Swapping side chains on a nanobody against a ParB/Sulfiredoxin domain

The target was a ParB/Sulfiredoxin domain-containing protein from Pseudomonadota: MSKYAPVNIETDVDGLGSFREENQVWKVTSLIYHVKDQELEVFELPLCGINLATTVWESGDLKIKDFAKHWKRANDADLSYPVILDDDGFIMDGWHRVAKALFLGLSTIKAVRFDKTPACDYIKSD

The starting binder was a nanobody, numbered sequentially along its chain: QVQLVESGGGSVQAGGSLRLSCAASGVTSGIALMGWFRQAPGKQREFVAAIDVGDGAPYYADSVKGRFTITRDNAKNTMYLQMDSLKPEDTAVYYCNAVQYSESDPPRDYWGQGTQVTVSS

This is the structural model for those sequences.
């Protein structure tokens, strides 16, 4: 045991992400700001209504280390914090909480939903 | 695990200035957003200003744009709100807020105890 160190699978906090839709980008800090500013009401979102066919964390081949990282983050997720939905009901932040809720076999998850999706923070050129 | 301590509140005549400070202590790595909210007696708490810790971008409520300036000293984990051209309607208890990312999902909210600002006509 003392001969071999564990492999580090944790990411540092500087890698915390953004939500992207096409070339539009929202920083997670901006999403948190907009939720606080609008004081959105928390509700129970049925998990059966969530589109699980989307790709959210990795844009290529999923390596075993990346899977282990996401597994740990989902396991450590706090389901008392609502996921953040855009005005169409698409999840902008909280996919690790969704993954945990699915793993636990829950029927709903706490959510907040924008009445109107805030303007993105910037446009990324193609 | 984050403690927030406000200071700088007080009484001032309309047109005057005050500078609020909010010092963050404890486990402060991962603080991503800091901001100010205020609550007047009998009213709901309202957003005043916030600053993104990463890129320094400020955000202001319409009622304070051009009069208030939010800044942050990253080295001291201290946020400042310079309040100029104060009006009686700015009278409220001002609360500091911080949002912290960690290995856990989602970020955690922390609130200060509040500091009183009173603007007399």
């Amino acid at each position: 045991m003392s001969k071999y160190a564990p492999v580090n699978i944790e990411t540092d906090v500087d890698g915390l992400g953004s939500f992207r839709e096409e070339n539009q980008v929202w920083k997670v800090t901006s999403l948190i700001y907009h939720v606080k500013d609008q004081e959105l009401e928390v509700f129970e979102l049925p998990l059966c209504g969530i589109n699980l066919a989307t790709t959210v964390w990795e844009s290529g081949d999923l390596k075993i280390k990346d899977f282990a990282k996401h597994w740990k983050r989902a396991n450590d997720a706090d389901l008392s914090y609502p996921v953040i939905l855009d005005d169409d009901g698409f999840i902008m932040d909280g996919w690790h909480r969704v993954a945990k809720a699915l793993f636990l076999g829950l029927s709903t998850i706490k959510a907040v939903r924008f009445d109107k999706t805030p303007a993105c923070d910037y446009i990324k050129s193609d | 695990q984050v403690q927030l301590v406000e200071s700088g509140g007080g009484s001032v005549q309309a047109g005057g200035s005050l500078r609020l400070s909010c010092a963050a202590s404890g486990v402060t790595s991962g603080i991503a957003l800091m901001g100010w909210f205020r609550q007047a007696p009998g009213k709901q708490r309202e957003f005043v200003a916030a600053i993104d810790v990463g890129d320094g971008a400020p955000y202001y409520a319409d009622s304070v744009k051009g009069r208030f300036t939010i800044t942050r000293d990253n080295a001291k984990n201290t946020m400042y709100l310079q309040m100029d051209s104060l009006k009686p309607e700015d009278t409220a208890v001002y609360y500091c807020n911080a949002v912290q990312y960690s290995e856990s999902d989602p970020p955690r909210d922390y609130w200060g105890q509040g500091t009183q600002v009173t603007v007399s006509s």

The site centred on a target helix bearing Ile32, Tyr33 and Lys36. The binder's CDR2 met the nearby Lys27, while its CDR3 reached across to Asp78, Tyr81 and Arg97. All structures and outcomes here were computed, and none was measured.

Trial 1 combined Y59I in CDR2, where tyrosine packed against the target's Tyr33, with P106E in CDR3, where proline rested on Tyr81 and Arg97. Honestly, the prediction looked like a step backward. No reliable pose emerged, and neither swap could be singled out.

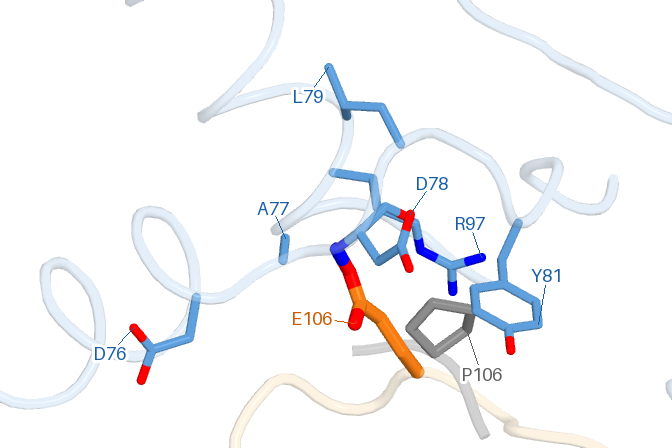
P106E near the target's Asp78, Tyr81 and Arg97, with the old side chain gray, the new one orange and target residues blue. Each close-up shows one of several predicted models, with close polar atoms joined by dashes; a bond that most other predictions lack is treated as absent in the text.

Trial 2 was E103L, removing a CDR3 charge close to the target's similarly negative Glu10. With it, the binder was predicted to hold about as firmly, and the swap was dropped. Leucine lay against the target's Arg73, but the pose shifted and the binder's Asp105 lost its salt bridge to Arg97, perhaps cancelling any relief.

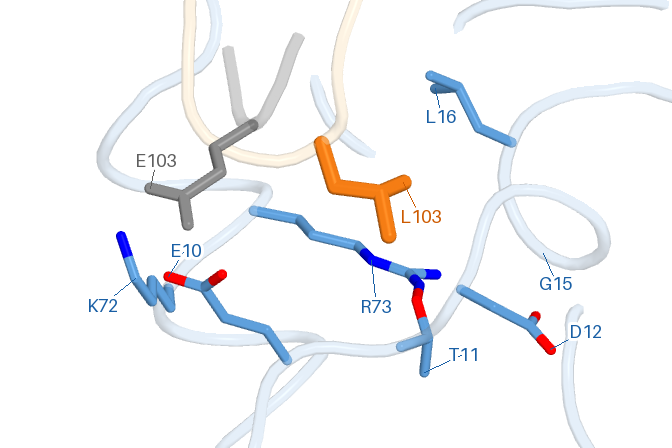
E103L near the target's Glu10 and Arg73.

Trial 3 paired Y101Q and S102G in CDR3. The tyrosine leaned on the target's Leu16 and Thr29, and the serine grazed Val13 and Arg73. The predicted call was little change, so neither stayed. Glutamine settled against Gly15 and Leu16 and glycine made no lasting contact, suggesting that neither original side chain was essential.

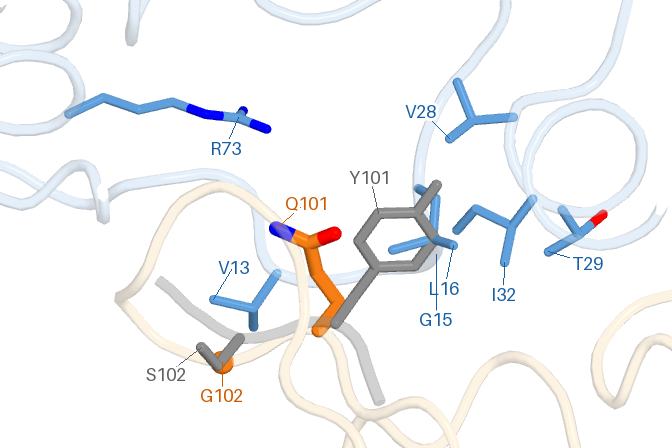
Y101Q and S102G near the target's Val13, Leu16 and Thr29.

Trial 4 brought L33T in CDR1, D52E in CDR2 and P106R. The leucine touched the target's Tyr33, the aspartate paired with Lys27, and the proline met Tyr81 and Arg97. Together, the swaps severely impaired predicted binding, leaving no trustworthy pose. Arginine may have been repelled by Arg97, though the other swaps could also have been responsible.

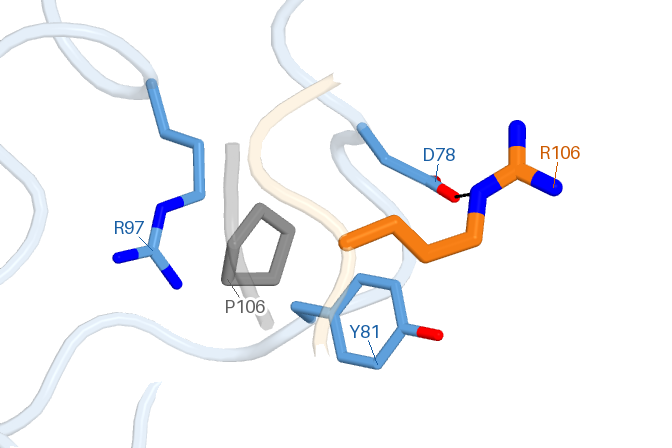
P106R near the target's Asp78, Tyr81 and Arg97.

Trial 5, D109K, reversed a CDR3 charge that formed a salt bridge with the target's Lys36. The variant was predicted to associate far less readily and found no dependable pose. Most likely, an attraction had become a repulsion between lysines.

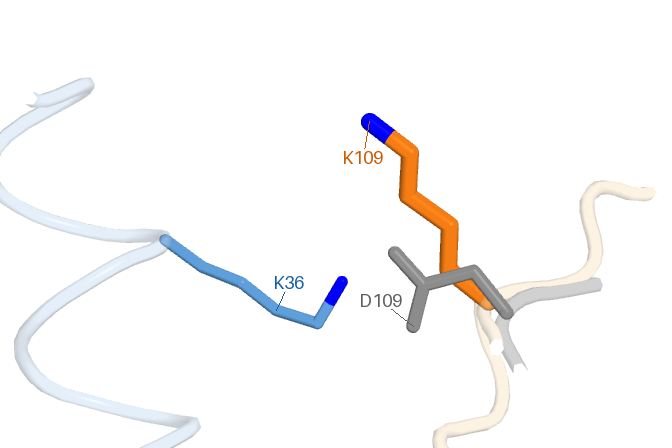
D109K laid onto the earlier design's pose, beside the target's Lys36.

Trial 6 was P106D, replacing the proline against the target's Tyr81 and Arg97. This looked like a predicted improvement and became the working design. Aspartate packed against Ala77, Asp78 and Tyr81, hydrogen-bonded to the Asp78 backbone, and took over the Arg97 salt bridge from the binder's Asp105. A short acid seemed to suit this spot, supplying polar bonds that proline could not. The binder's Tyr59 also gained a hydrogen bond to Lys27.

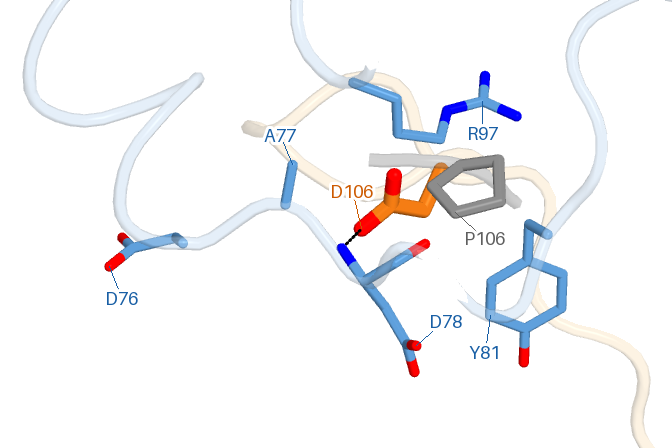
P106D near the target's Ala77, Asp78, Tyr81 and Arg97.

Trial 7 combined E103L, P107A and R108Y in CDR3. The glutamate sat near the target's Glu10, its backbone bonded to Arg73, while the proline and arginine both lay against Tyr81. The binder was predicted to hold far less firmly, with no credible pose. Since E103L had been neutral earlier, suspicion fell on the swaps beside Tyr81.

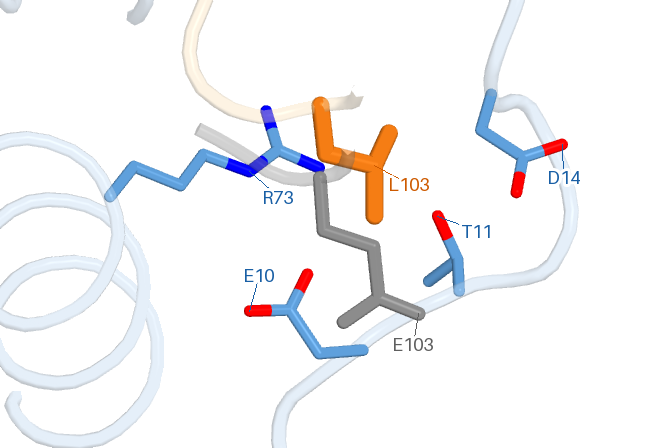
E103L near the target's Glu10 and Arg73.

Trial 8 joined D52E and D106N. The first aspartate engaged the target's Lys27 and Thr29, and the second bonded to Arg97 and the Asp78 backbone. The predicted call was much weaker binding. Glu52 kept its partners, but neutral Asn106 lost the salt bridge, and the binder's Tyr59 let go of Lys27. The missing charge was a plausible, unproven cause.

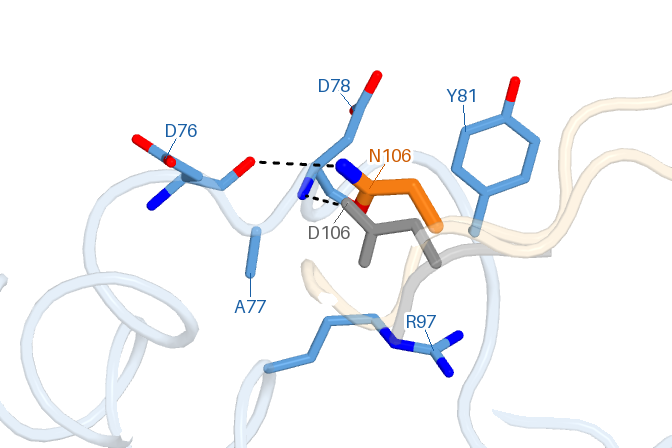
D106N near the target's Asp76, Asp78 and Arg97.

Trial 9 tried Y101R with E103L. The tyrosine now touched the target's Val28 and hydrogen-bonded to Asp93, and the glutamate still faced Glu10. The pair improved predicted binding and entered the working design. Arginine only brushed Leu16, Gly17 and Val28, leucine kept the backbone bond to Arg73, and the binder's Ser104 gained contact with Ala77. A less negative loop may have suited the acidic surroundings, but the credit could not be divided.

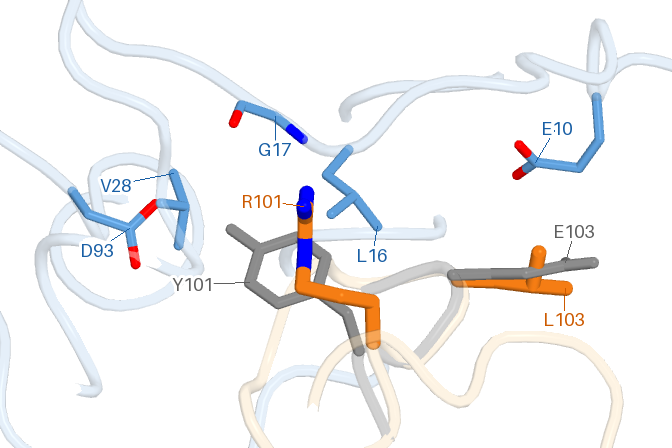
Y101R and E103L near the target's Glu10, Val28 and Asp93.

Trial 10 made D52P, Y59F and L103G. The aspartate bonded to the target's Lys27 and Thr29, the tyrosine bonded to Lys27 while packing on Ser30 and Tyr33, and the leucine's backbone bonded to Arg73. The variant was expected to associate much less readily. Phenylalanine preserved the packing, but those bonds vanished, as did the binder's Asp55 salt bridge to Lys27. Dismantling this polar network probably mattered.

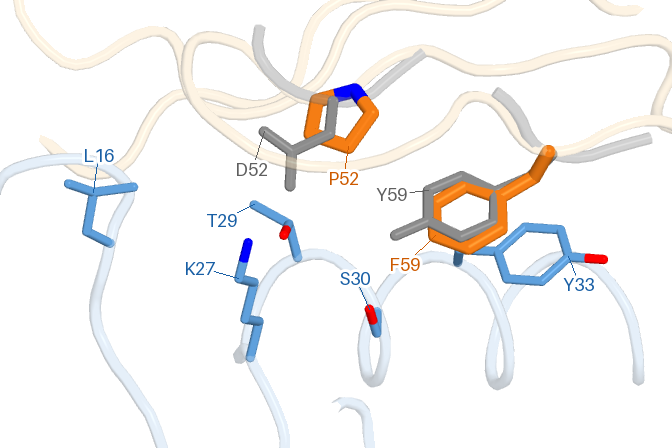
Y59F and D52P near the target's Lys27, Thr29, Ser30 and Tyr33.

Trial 11 combined Y59W, at the tyrosine spanning the target's Lys27, Ser30 and Tyr33, with D109F, at the partner of Lys36. The prediction looked like a big step backward, with no convincing pose. Phenylalanine could not form the salt bridge, and tryptophan may have been too bulky.

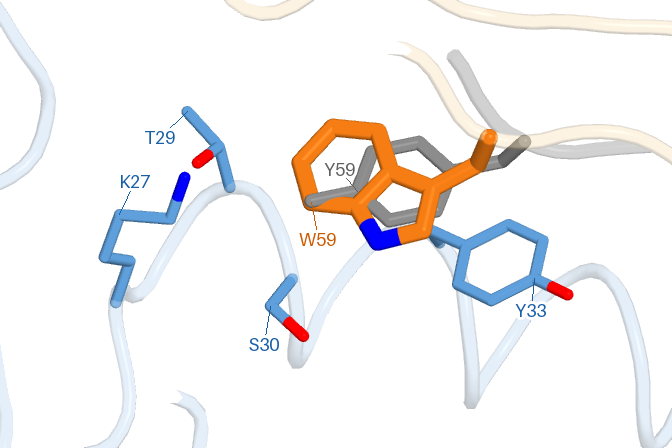
Y59W near the target's Lys27, Ser30 and Tyr33.

Trial 12 introduced A32K in CDR1, D52Q and D105Y. The alanine touched the target's Leu16, Asp52 engaged Lys27 and Thr29, and Asp105 bonded to Arg73 and His96. With these, the predicted hold was far weaker and the pose uncertain. Removing acids that faced basic residues, while adding a lysine, may have spoiled the charge match.

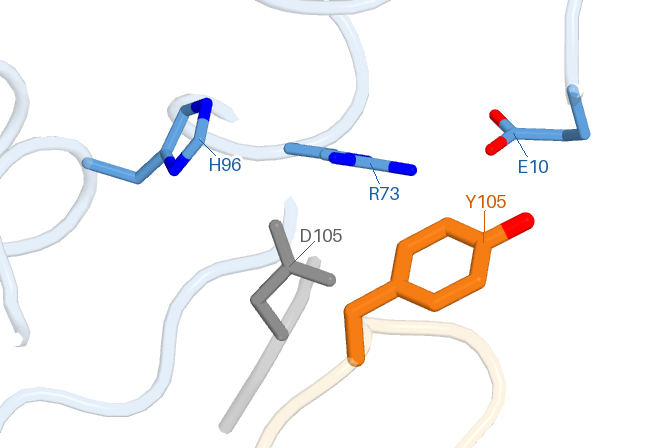
D105Y near the target's Glu10, Arg73 and His96.

Trial 13, D55E, lengthened a CDR2 acid paired with the target's Lys27. The predicted call was sharply reduced binding. The salt bridge survived, although the binder's Tyr59 lost its bond to Lys27. Side-chain length apparently mattered, but the contacts hardly explained so large a drop.

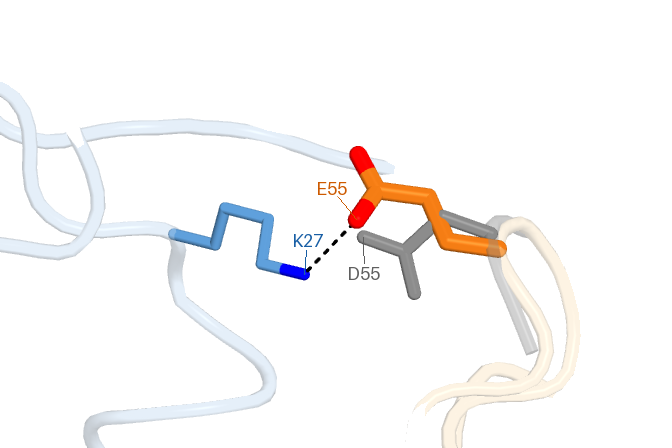
D55E beside the target's Lys27.

Trial 14 made S104E, P107R and R108D. The serine nestled against the target's Arg73, Asp76 and Ala77, the proline against Ile32 and Tyr81, and the arginine against Tyr81. These swaps greatly impaired predicted binding, and no reliable pose remained. New charges near the target's Asp76 or Arg97 could have been repelled.

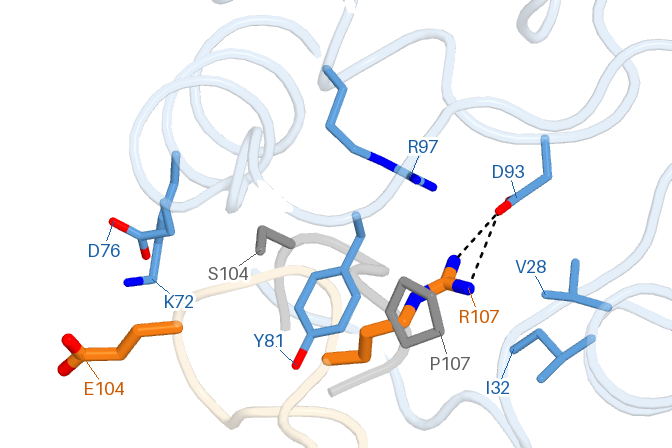
P107R and S104E near the target's Ile32, Asp76, Tyr81 and Arg97.

Trial 15 was D106N alone, changing the aspartate bonded to the target's Arg97 and Asp78 backbone. The variant was predicted to associate far less readily. Asparagine kept the packing and bonded to the backbones of Asp76 and Asp78, but lacked the salt bridge. That pointed to the charge, and suggested this swap could account for trial 8.

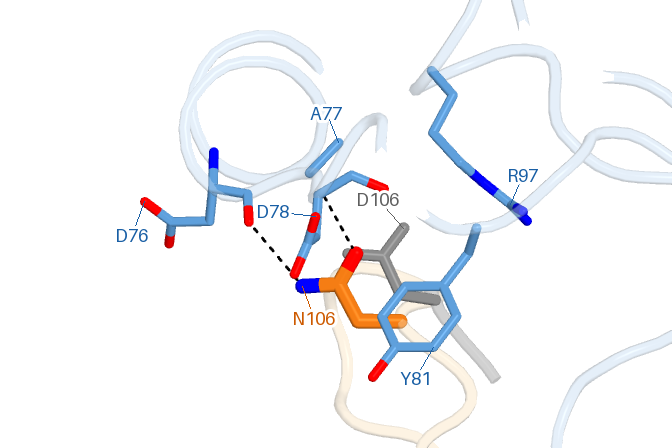
D106N near the target's Asp76, Asp78, Tyr81 and Arg97.

Trial 16 combined T28L and A32I in CDR1 with P107N. The threonine had no stable contact, the alanine touched the target's Leu16, and the proline lay on Ile32 and Tyr81. The prediction looked like an improvement, and the working design took all three. Leu28 stayed clear of the target, the new isoleucine packed on Thr29, and Asn107 hydrogen-bonded to Asp93 while still touching the target's Ile32. The binder's Tyr59 also reached Thr29. Closer packing and the added bond may both have helped.

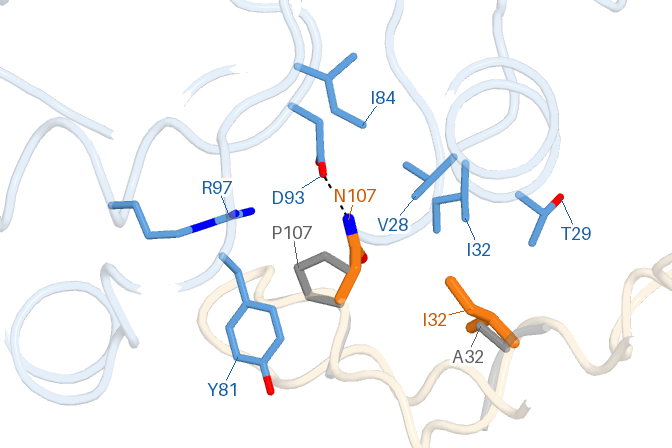
P107N and A32I near the target's Thr29, Ile32 and Asp93.

Trial 17, D106P, restored proline where aspartate bonded to the target's Arg97 and Asp78 backbone. The binder was predicted to hold less firmly, so aspartate stayed. Proline only skimmed Tyr81 and Arg97, and losing those bonds probably explained the decline.

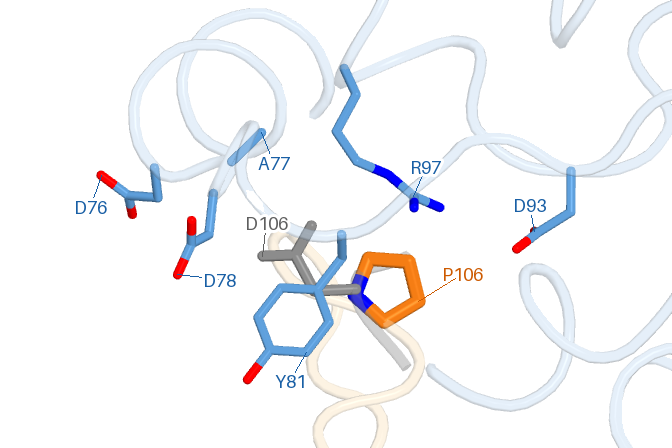
D106P near the target's Asp78, Tyr81 and Arg97.

The best design came from trial 16, carrying T28L, A32I, Y101R, E103L, P106D and P107N. Its modelled interface was confident, and its predicted binding far better than at the start: QVQLVESGGGSVQAGGSLRLSCAASGVLSGIILMGWFRQAPGKQREFVAAIDVGDGAPYYADSVKGRFTITRDNAKNTMYLQMDSLKPEDTAVYYCNAVQRSLSDDNRDYWGQGTQVTVSS

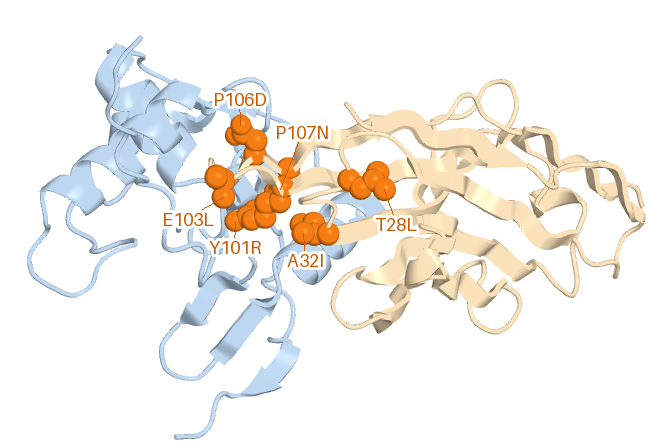
The final complex, with the target pale blue, the binder pale orange and side chains that differ from the start as orange spheres.

So what did this target want? The predictions favored aspartates facing its basic residues: binder Asp106 at Arg97, Asp109 at Lys36, and Asp52 and Asp55 at Lys27. Single swaps supported positions 55, 106 and 109, while position 52 was only changed alongside others.

Around these, the favored design placed Tyr59 across the target's Lys27, Thr29 and Tyr33, and covered that helix with the binder's hydrophobic Ile32, Leu33, Phe37, Phe47 and Val99. Its Arg101 formed a salt bridge with the target's Asp93, Asn107 hydrogen-bonded to the same residue, and uncharged Leu103 lay beside Glu10, though these arrived in groups. The predictions argued most clearly against removing the charge at 106, reversing it at 109, or lengthening the acid at 55.